# Shaping a nanobody against an actinomycete carrier domain

The target, a carrier domain-containing protein from Actinomycetes: MPHEVTTSDLETMAREQFSRSLRDKPDPASLDLNQNMAESYGLTSLNKVLFLTSLCKVANIDLGHFAEEDFAAMRTLADVVATLAPYWKGSAQ

The starting binder, a nanobody (VHH): EVQLVESGGGLVQPGGSLTLSCAASGFTVSNAFMAWYRQAPGKKRELVAAILSPRITVYMDSVKGRFTISRDNAKNSVYLQMNSLRAEDTAVYYCARISRDDLEVDSWGQGTLVTVSS

Predicted complex (target, then binder):
Amino acid sequence: MPHEVTTSDLETMAREQFSRSLRDKPDPASLDLNQNMAESYGLTSLNKVLFLTSLCKVANIDLGHFAEEDFAAMRTLADVVATLAPYWKGSAQ
Amino acid sequence: EVQLVESGGGLVQPGGSLTLSCAASGFTVSNAFMAWYRQAPGKKRELVAAILSPRITVYMDSVKGRFTISRDNAKNSVYLQMNSLRAEDTAVYYCARISRDDLEVDSWGQGTLVTVSS
Repeated sequence: MPHEVTTSDLETMAREQFSRSLRDKPDPASLDLNQNMAESYGLTSLNKVLFLTSLCKVANIDLGHFAEEDFAAMRTLADVVATLAPYWKGSAQ
Repeated sequence: EVQLVESGGGLVQPGGSLTLSCAASGFTVSNAFMAWYRQAPGKKRELVAAILSPRITVYMDSVKGRFTISRDNAKNSVYLQMNSLRAEDTAVYYCARISRDDLEVDSWGQGTLVTVSS
């Protein structure tokens, strides 16, 4: 297992968990990381917290790093990846 | 044995308030993901509010700003403060523990009925 596993693996995890949190379960590869999750994909605030909790679980990131305000500030999947990347153990940075 | 016992349900007028309580035994609520669900007649059970950590709570959109989930670790209990109640809040309310492993409910209470009617 390479320790240089990058944010692209975290991005892949985020896409999969986000797709599962949506009603229509879109293909994770089709998601636009820069679109607003609530406005463009209809993510409710409840499902956003569940999505982020699930993502932290699968990425082995301690939920204790975050408060509700941190979750609220993440508007796009790109925001999610950037915010979680410092805590992702596979991060080179 | 895990048990969740709800109380505090009843009949209340629109605009009124109720506090639901959930006494837990067989585990420590401070270490758990705890939630309130509700089920109105003819509808599926839906997540109302969850407390995942001291700093992370979440609410369904229709109750946000009106309901507050909290826990009291000394009493090993979870609460749902319901303010500004509306007719659509009428339901059986269930306390639940959500598994940290798969984020599914692994324990349910028996429910407490809340009726909002003039």

The site is mostly helical. It includes target S45, L46, V49, L50, T53, S54 and K57, then a stretch from L63 to F71 in which F66 and A67 lie in a loop. Numbering runs sequentially along each chain, and residues belong to the binder unless marked as the target's. All structures and outcomes here are computed predictions, untested by experiment.

Each candidate is made from the best design so far, the incumbent, and its mutations carry forward only if it wins.

## CDR2 and the target's hydrophobic surface

Problem: Does L52→K/I56→V/V58→Y enhance binding?

Solution: No, it reduces predicted binding. In the starting CDR2, L52 rests on target T53, I56 nestles among target L63, F66, A67 and F71, and V58 meets target L46 and V49. The candidate cannot be placed reliably. Added charge, a shorter side chain and a bulky ring could each disturb this largely nonpolar fit.

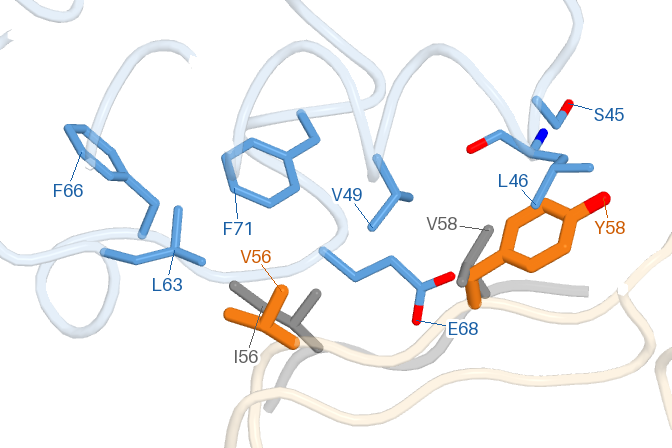
I56→V and V58→Y near target L46, V49, F66 and F71, with old side chains gray, new ones orange and target residues blue. Here and below, any dashes link polar atoms that lie close in one sampled model; the discussion ignores those that don't recur across predictions.

Problem: What happens to binding with I56→S/V58→F/Y59→I?

Solution: It is predicted to fall. Y59 only grazes target S45, so likelier causes are a small, polar serine replacing I56 or a ring crowding position 58. With no dependable pose, these remain guesses.

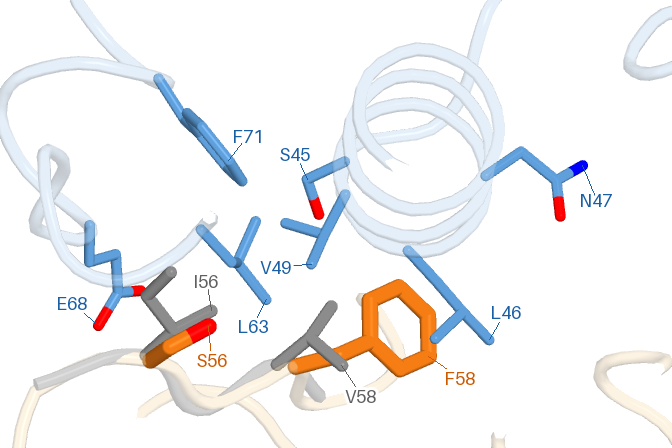
I56→S and V58→F, overlaid on the earlier pose, near target L46, V49, L63 and F71.

Problem: Is there any binding benefit from I56→Y/D101→Q?

Solution: None, it is a predicted liability. The candidate's placement is uncertain, but tyrosine may be too large for the space beside target F66 and F71. In CDR3, glutamine also removes a negative charge that brushes target K57.

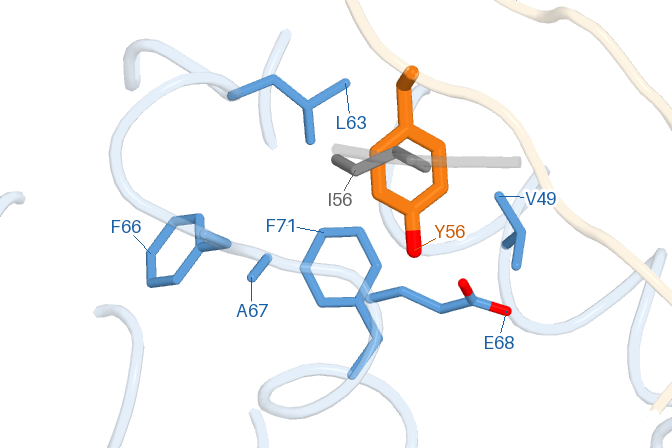
I56→Y beside target L63, F66, A67 and F71.

Problem: How does R55→T/I56→R/V58→Y fare against the incumbent?

Solution: It fares worse in the prediction. R55 hydrogen-bonds to the backbone of target G64 and F66, which threonine is probably too short to reach. Arginine at 56 would bring charge to a hydrophobic patch, though no trustworthy pose shows which change matters.

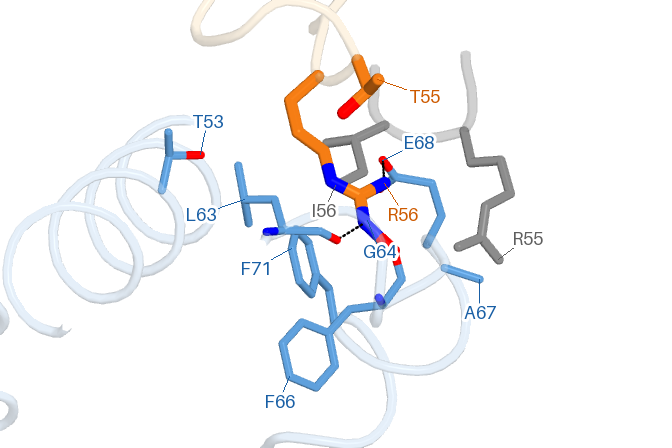
I56→R and R55→T near target L63, G64, F66 and F71.

## CDR3 and the helix from target S45 to K57

Problem: Does R100→T/D106→E reduce binding?

Solution: No, predicted binding increases, and this candidate becomes the incumbent. Position 100 only skims target K57 before and after, while 106 makes no lasting contact. The contacts do not explain the gain, although removing a positive charge near a lysine might ease repulsion.

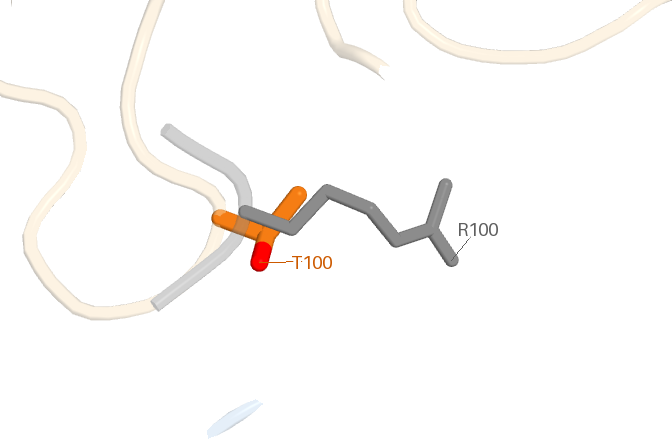
R100→T, with no target residue close enough to be drawn.

Problem: Is F33→Y/V58→A/D102→T tolerated without loss of affinity?

Solution: Yes, predicted affinity even improves, and all three mutations carry forward. In CDR1, Y33 leans on target T53 as phenylalanine does. A58 still meets target L46 and V49, and neither residue at 102 makes steady contact. Alanine may let the helix sit more comfortably, but the unchanged partners leave the cause open.

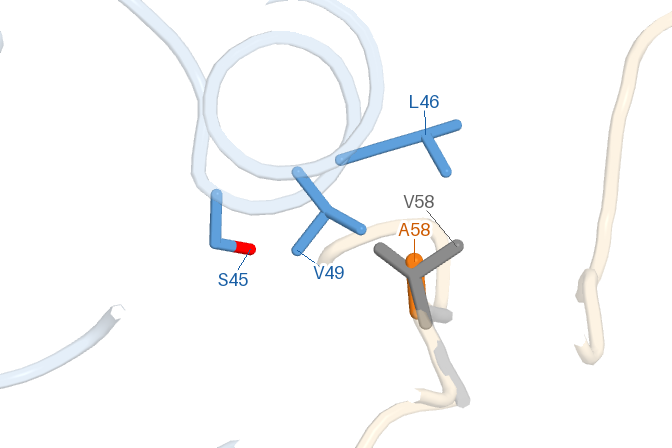
V58→A beside target S45, L46 and V49.

Problem: Does Y33→F/I56→R/A58→Y enhance binding?

Solution: No, it greatly reduces predicted binding, and no reliable pose emerges. Phenylalanine has already fitted against target T53, so suspicion falls on the charge facing target F66 and F71 and the ring facing target L46 and V49.

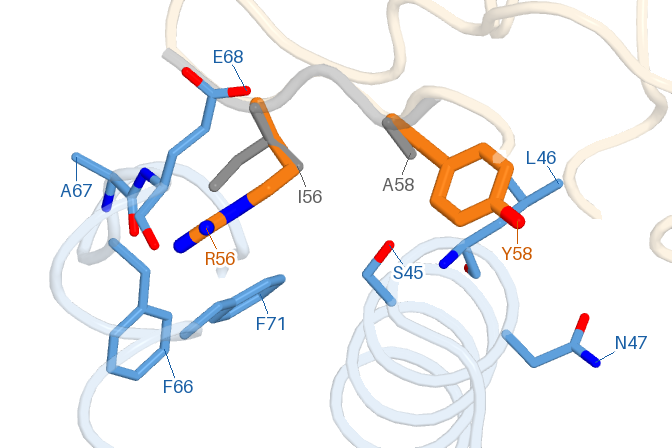
I56→R and A58→Y, overlaid on the earlier pose, near target L46, F66 and F71.

## Contacts with the target loop and target S54

Problem: What happens to binding with R55→I/L103→F?

Solution: It is expected to drop sharply. Isoleucine cannot make arginine's side-chain hydrogen bonds, and phenylalanine adds bulk where L103 rests on target S54. The complex is too uncertain to separate these effects.

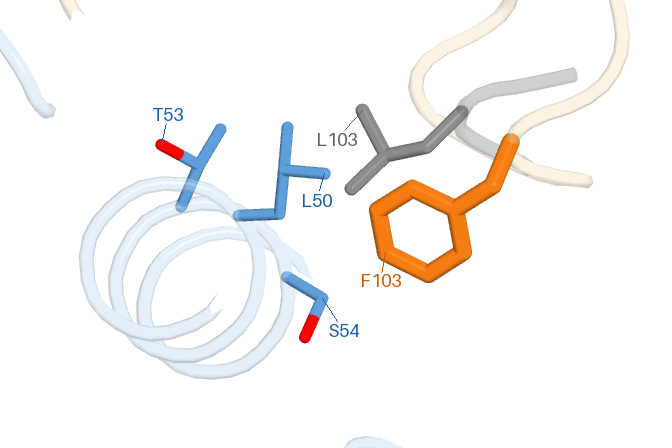
L103→F, overlaid on the earlier pose, near target L50, T53 and S54.

Problem: Does Y33→V/R55→F/D101→E bring any binding benefit?

Solution: None, it is a large predicted liability. The mutations remove the ring on target T53, replace the arginine that bonds to the target backbone, and lengthen D101, which by now forms a salt bridge with target K57. Any of these could contribute, and the new contacts cannot be read with confidence.

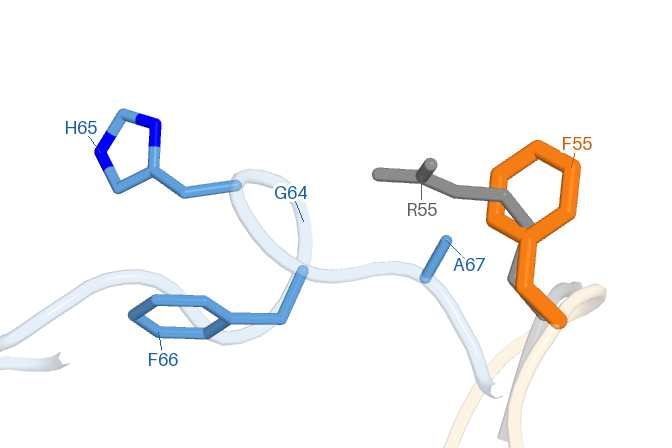
R55→F beside target G64, H65, F66 and A67.

Problem: How does R55→L/L103→M compare with the incumbent?

Solution: It is predicted to fare far worse. L55 retains the contact with target A67 and the main-chain bond to target E68, but loses the hydrogen bonds to target G64 and F66. This suggests that packing alone cannot replace arginine's polar tip. However, position 103 also changes partner, from target S54 to T53.

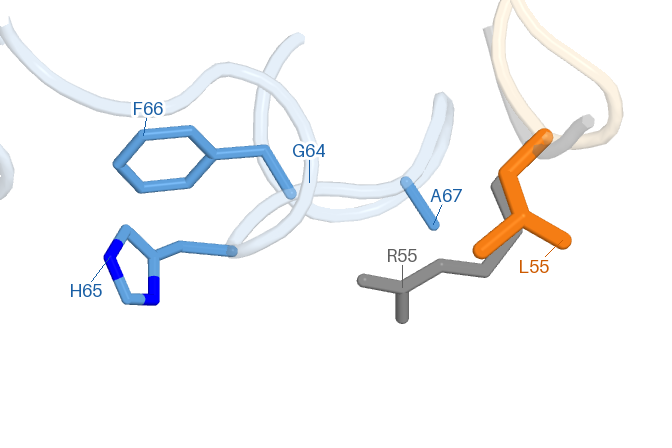
R55→L near target G64, F66 and A67.

Problem: Does Y33→F/A58→V/L103→H reduce binding?

Solution: Yes, predicted binding falls steeply. Two mutations restore starting residues, undoing part of a winning combination, and histidine puts a polar ring where leucine meets target S54. Without a credible pose, their shares of the loss are unknown.

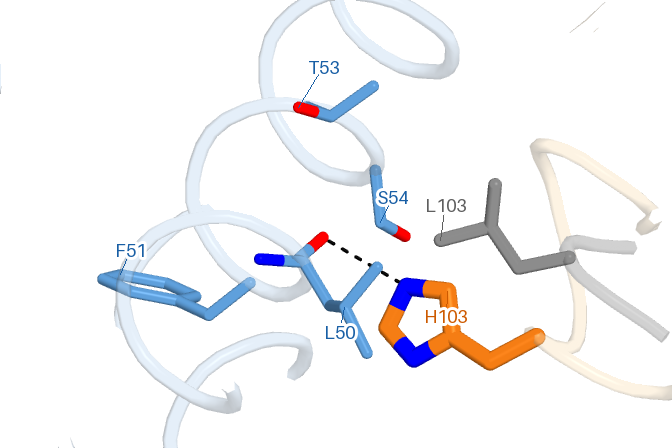
L103→H near target L50, F51, T53 and S54.

## CDR3 along target L50 to K57

Problem: Is Y59→F/I98→L/L103→T tolerated without loss of affinity?

Solution: Yes, computed affinity even rises, making this the incumbent. F59 grazes target S45 and L46 as tyrosine does, and L98 gains a faint contact with target L50. T103 gives up leucine's packing on target S54, but its neighbours engage. T100 lies against target K57, and T102 hydrogen-bonds to the backbone of target L50. D101 loses its salt bridge while its backbone bonds to target S54. The loop appears to settle better along the helix, though no single mutation can take the credit.

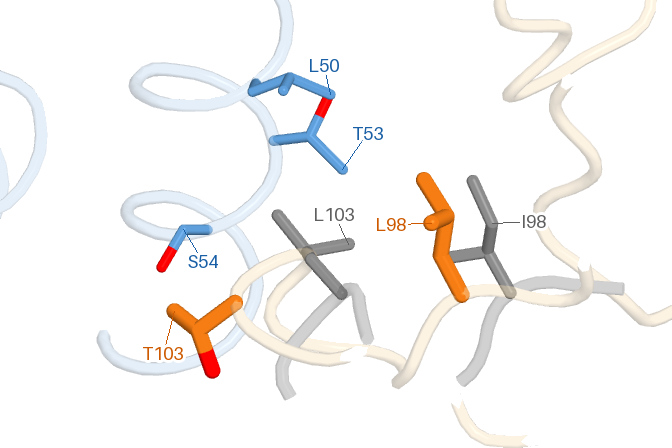
L103→T and I98→L near target L50, T53 and S54.

Problem: Does D101→L/T102→S enhance binding?

Solution: No, modelled binding is much weaker. L101 loses the bond to target S54, while S102 loses both the bond to target L50 and the packing on target L50 and T53. T100 loses its hold on target K57 and T103 now meets target L50, suggesting a less favorable loop arrangement.

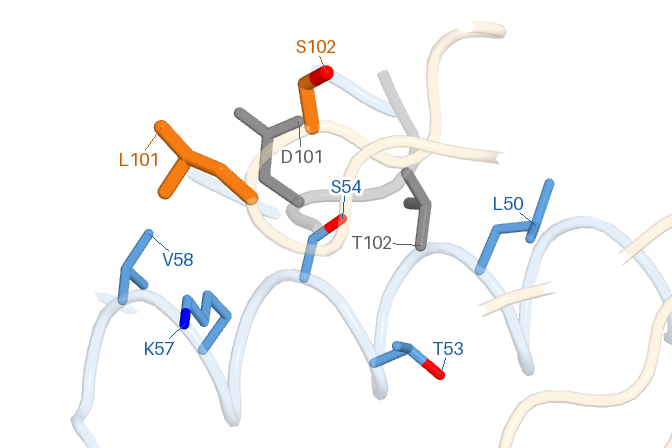
T102→S and D101→L near target L50, T53, S54 and K57.

## CDR2 and CDR3 across the site

Problem: What happens to binding with R55→F/L98→W/D101→W?

Solution: It is predicted to plunge, with no convincing placement. Phenylalanine lacks R55's hydrogen-bonding tip, and the tryptophans may crowd the helix around target L50 and S54.

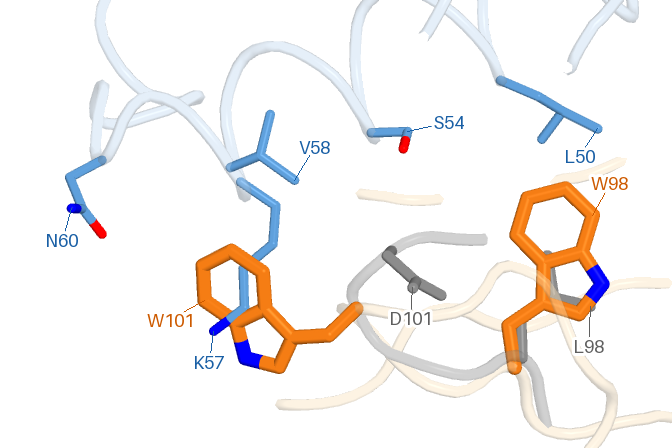
D101→W and L98→W, overlaid on the earlier pose, near target L50, S54 and K57.

Problem: Any binding benefit from R55→T/I56→R/F59→Y?

Solution: None, the predicted cost is large. T55 loses steady contact, and R56 keeps only target L63 among isoleucine's partners, while position 59 stays peripheral. The binder shifts, parting T57 from target E68 and A58 from target L46. New packing on target L50 and a salt bridge from E104 to target R20 apparently cannot compensate.

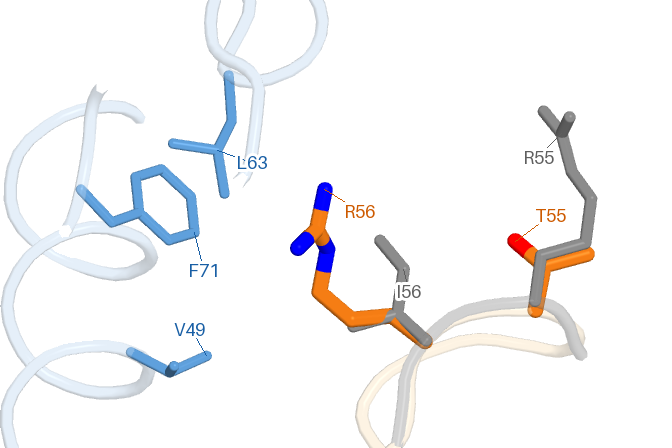
I56→R and R55→T, with the old binder overlaid on the new pose, near target V49, L63 and F71.

Problem: How does S53→G/T100→S/T102→S fare against the incumbent?

Solution: It fares far worse in the prediction. G53 loses a light touch on target L63, and S100 merely brushes target K57. S102 keeps its hydrogen bond but no longer packs against target L50 and T53. The bonds from R55 to target F66 and from D101 to target S54 also disappear. The threonine methyl groups probably help seat CDR3, although glycine may also loosen CDR2.

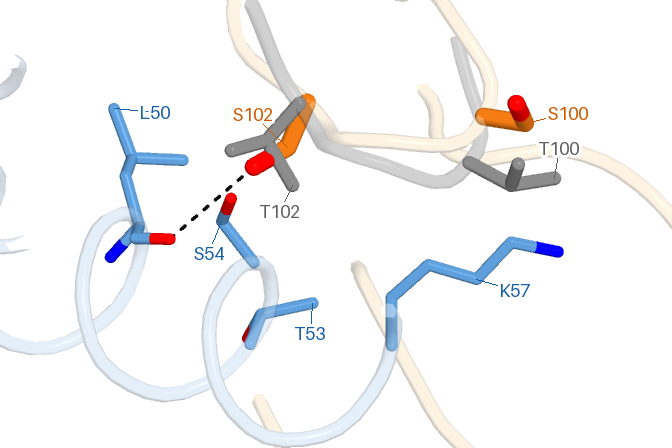
T102→S and T100→S beside target L50, T53, S54 and K57.

Problem: Does L52→Q/R55→I/T102→Y reduce binding?

Solution: Yes, the predicted loss is severe, and the pose is unresolved. Glutamine brings polarity to L52's contact with target V49 and T53, and isoleucine removes R55's side-chain donors. Tyrosine may be too big for T102's place against target L50.

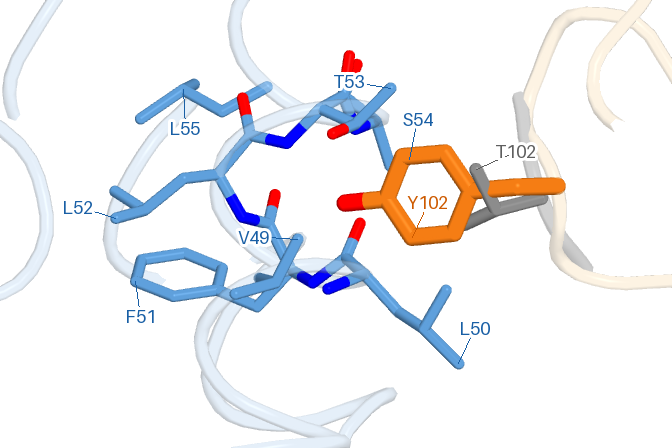
T102→Y, overlaid on the earlier pose, near target L50, T53 and S54.

Problem: Is R55→N/T57→N/D101→H tolerated without loss of affinity?

Solution: No, much predicted affinity is lost. N55 only skims target F66 and E68, suggesting that polarity without arginine's reach is insufficient. N57 keeps its backbone bond to target E68 but loses threonine's side-chain bond. H101 no longer bonds to target S54, I56 leaves target F66, and T102 leaves target L50.

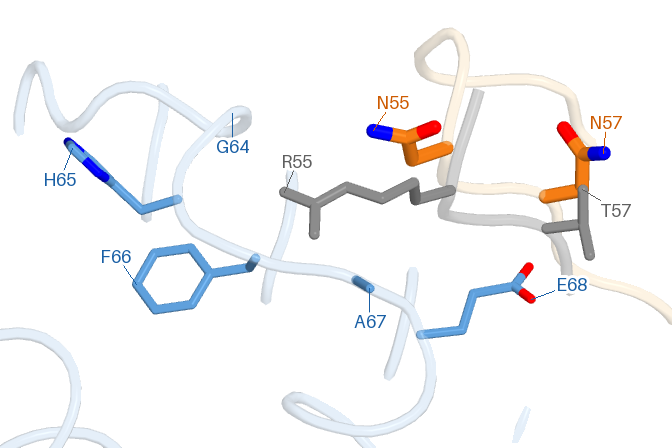
R55→N and T57→N near target G64, F66, A67 and E68.

## The whole interface

The best design combines F33→Y/V58→A/Y59→F/I98→L/R100→T/D102→T/L103→T/D106→E. It is predicted to be far better than the start, with moderate confidence in its interface.

Its sequence: EVQLVESGGGLVQPGGSLTLSCAASGFTVSNAYMAWYRQAPGKKRELVAAILSPRITAFMDSVKGRFTISRDNAKNSVYLQMNSLRAEDTAVYYCARLSTDTTEVESWGQGTLVTVSS

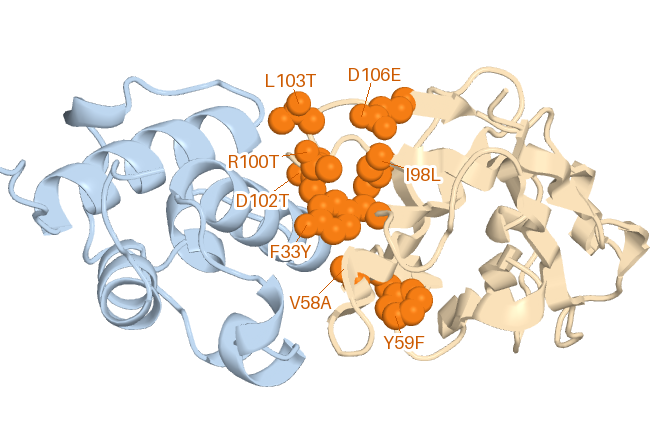
The final complex, with the target pale blue, the binder pale orange and side chains that differ from the start as orange spheres.

In CDR2, the predictions favor arginine at 55 to reach the backbone of target G64 and F66, isoleucine at 56 for the hydrophobic patch, and threonine at 57 to bond with target E68. Along the helix, they favor a small nonpolar residue at 58, leucine at 52 and an aromatic ring at 33. The framework supports these contacts, with L47 against target L46 and L50, and D61 bonded to target S45.

In CDR3, they favor compact threonines at 100, 102 and 103, with aspartate retained at 101. T100 supplies packing, D101 a backbone hydrogen bond, and T102 both packing and a hydrogen bond.

They disfavor replacing R55 or I56, putting rings at 58, trimming T102 to serine, and adding bulk at 101 to 103. Every candidate combines mutations, so each single-position preference is an inference.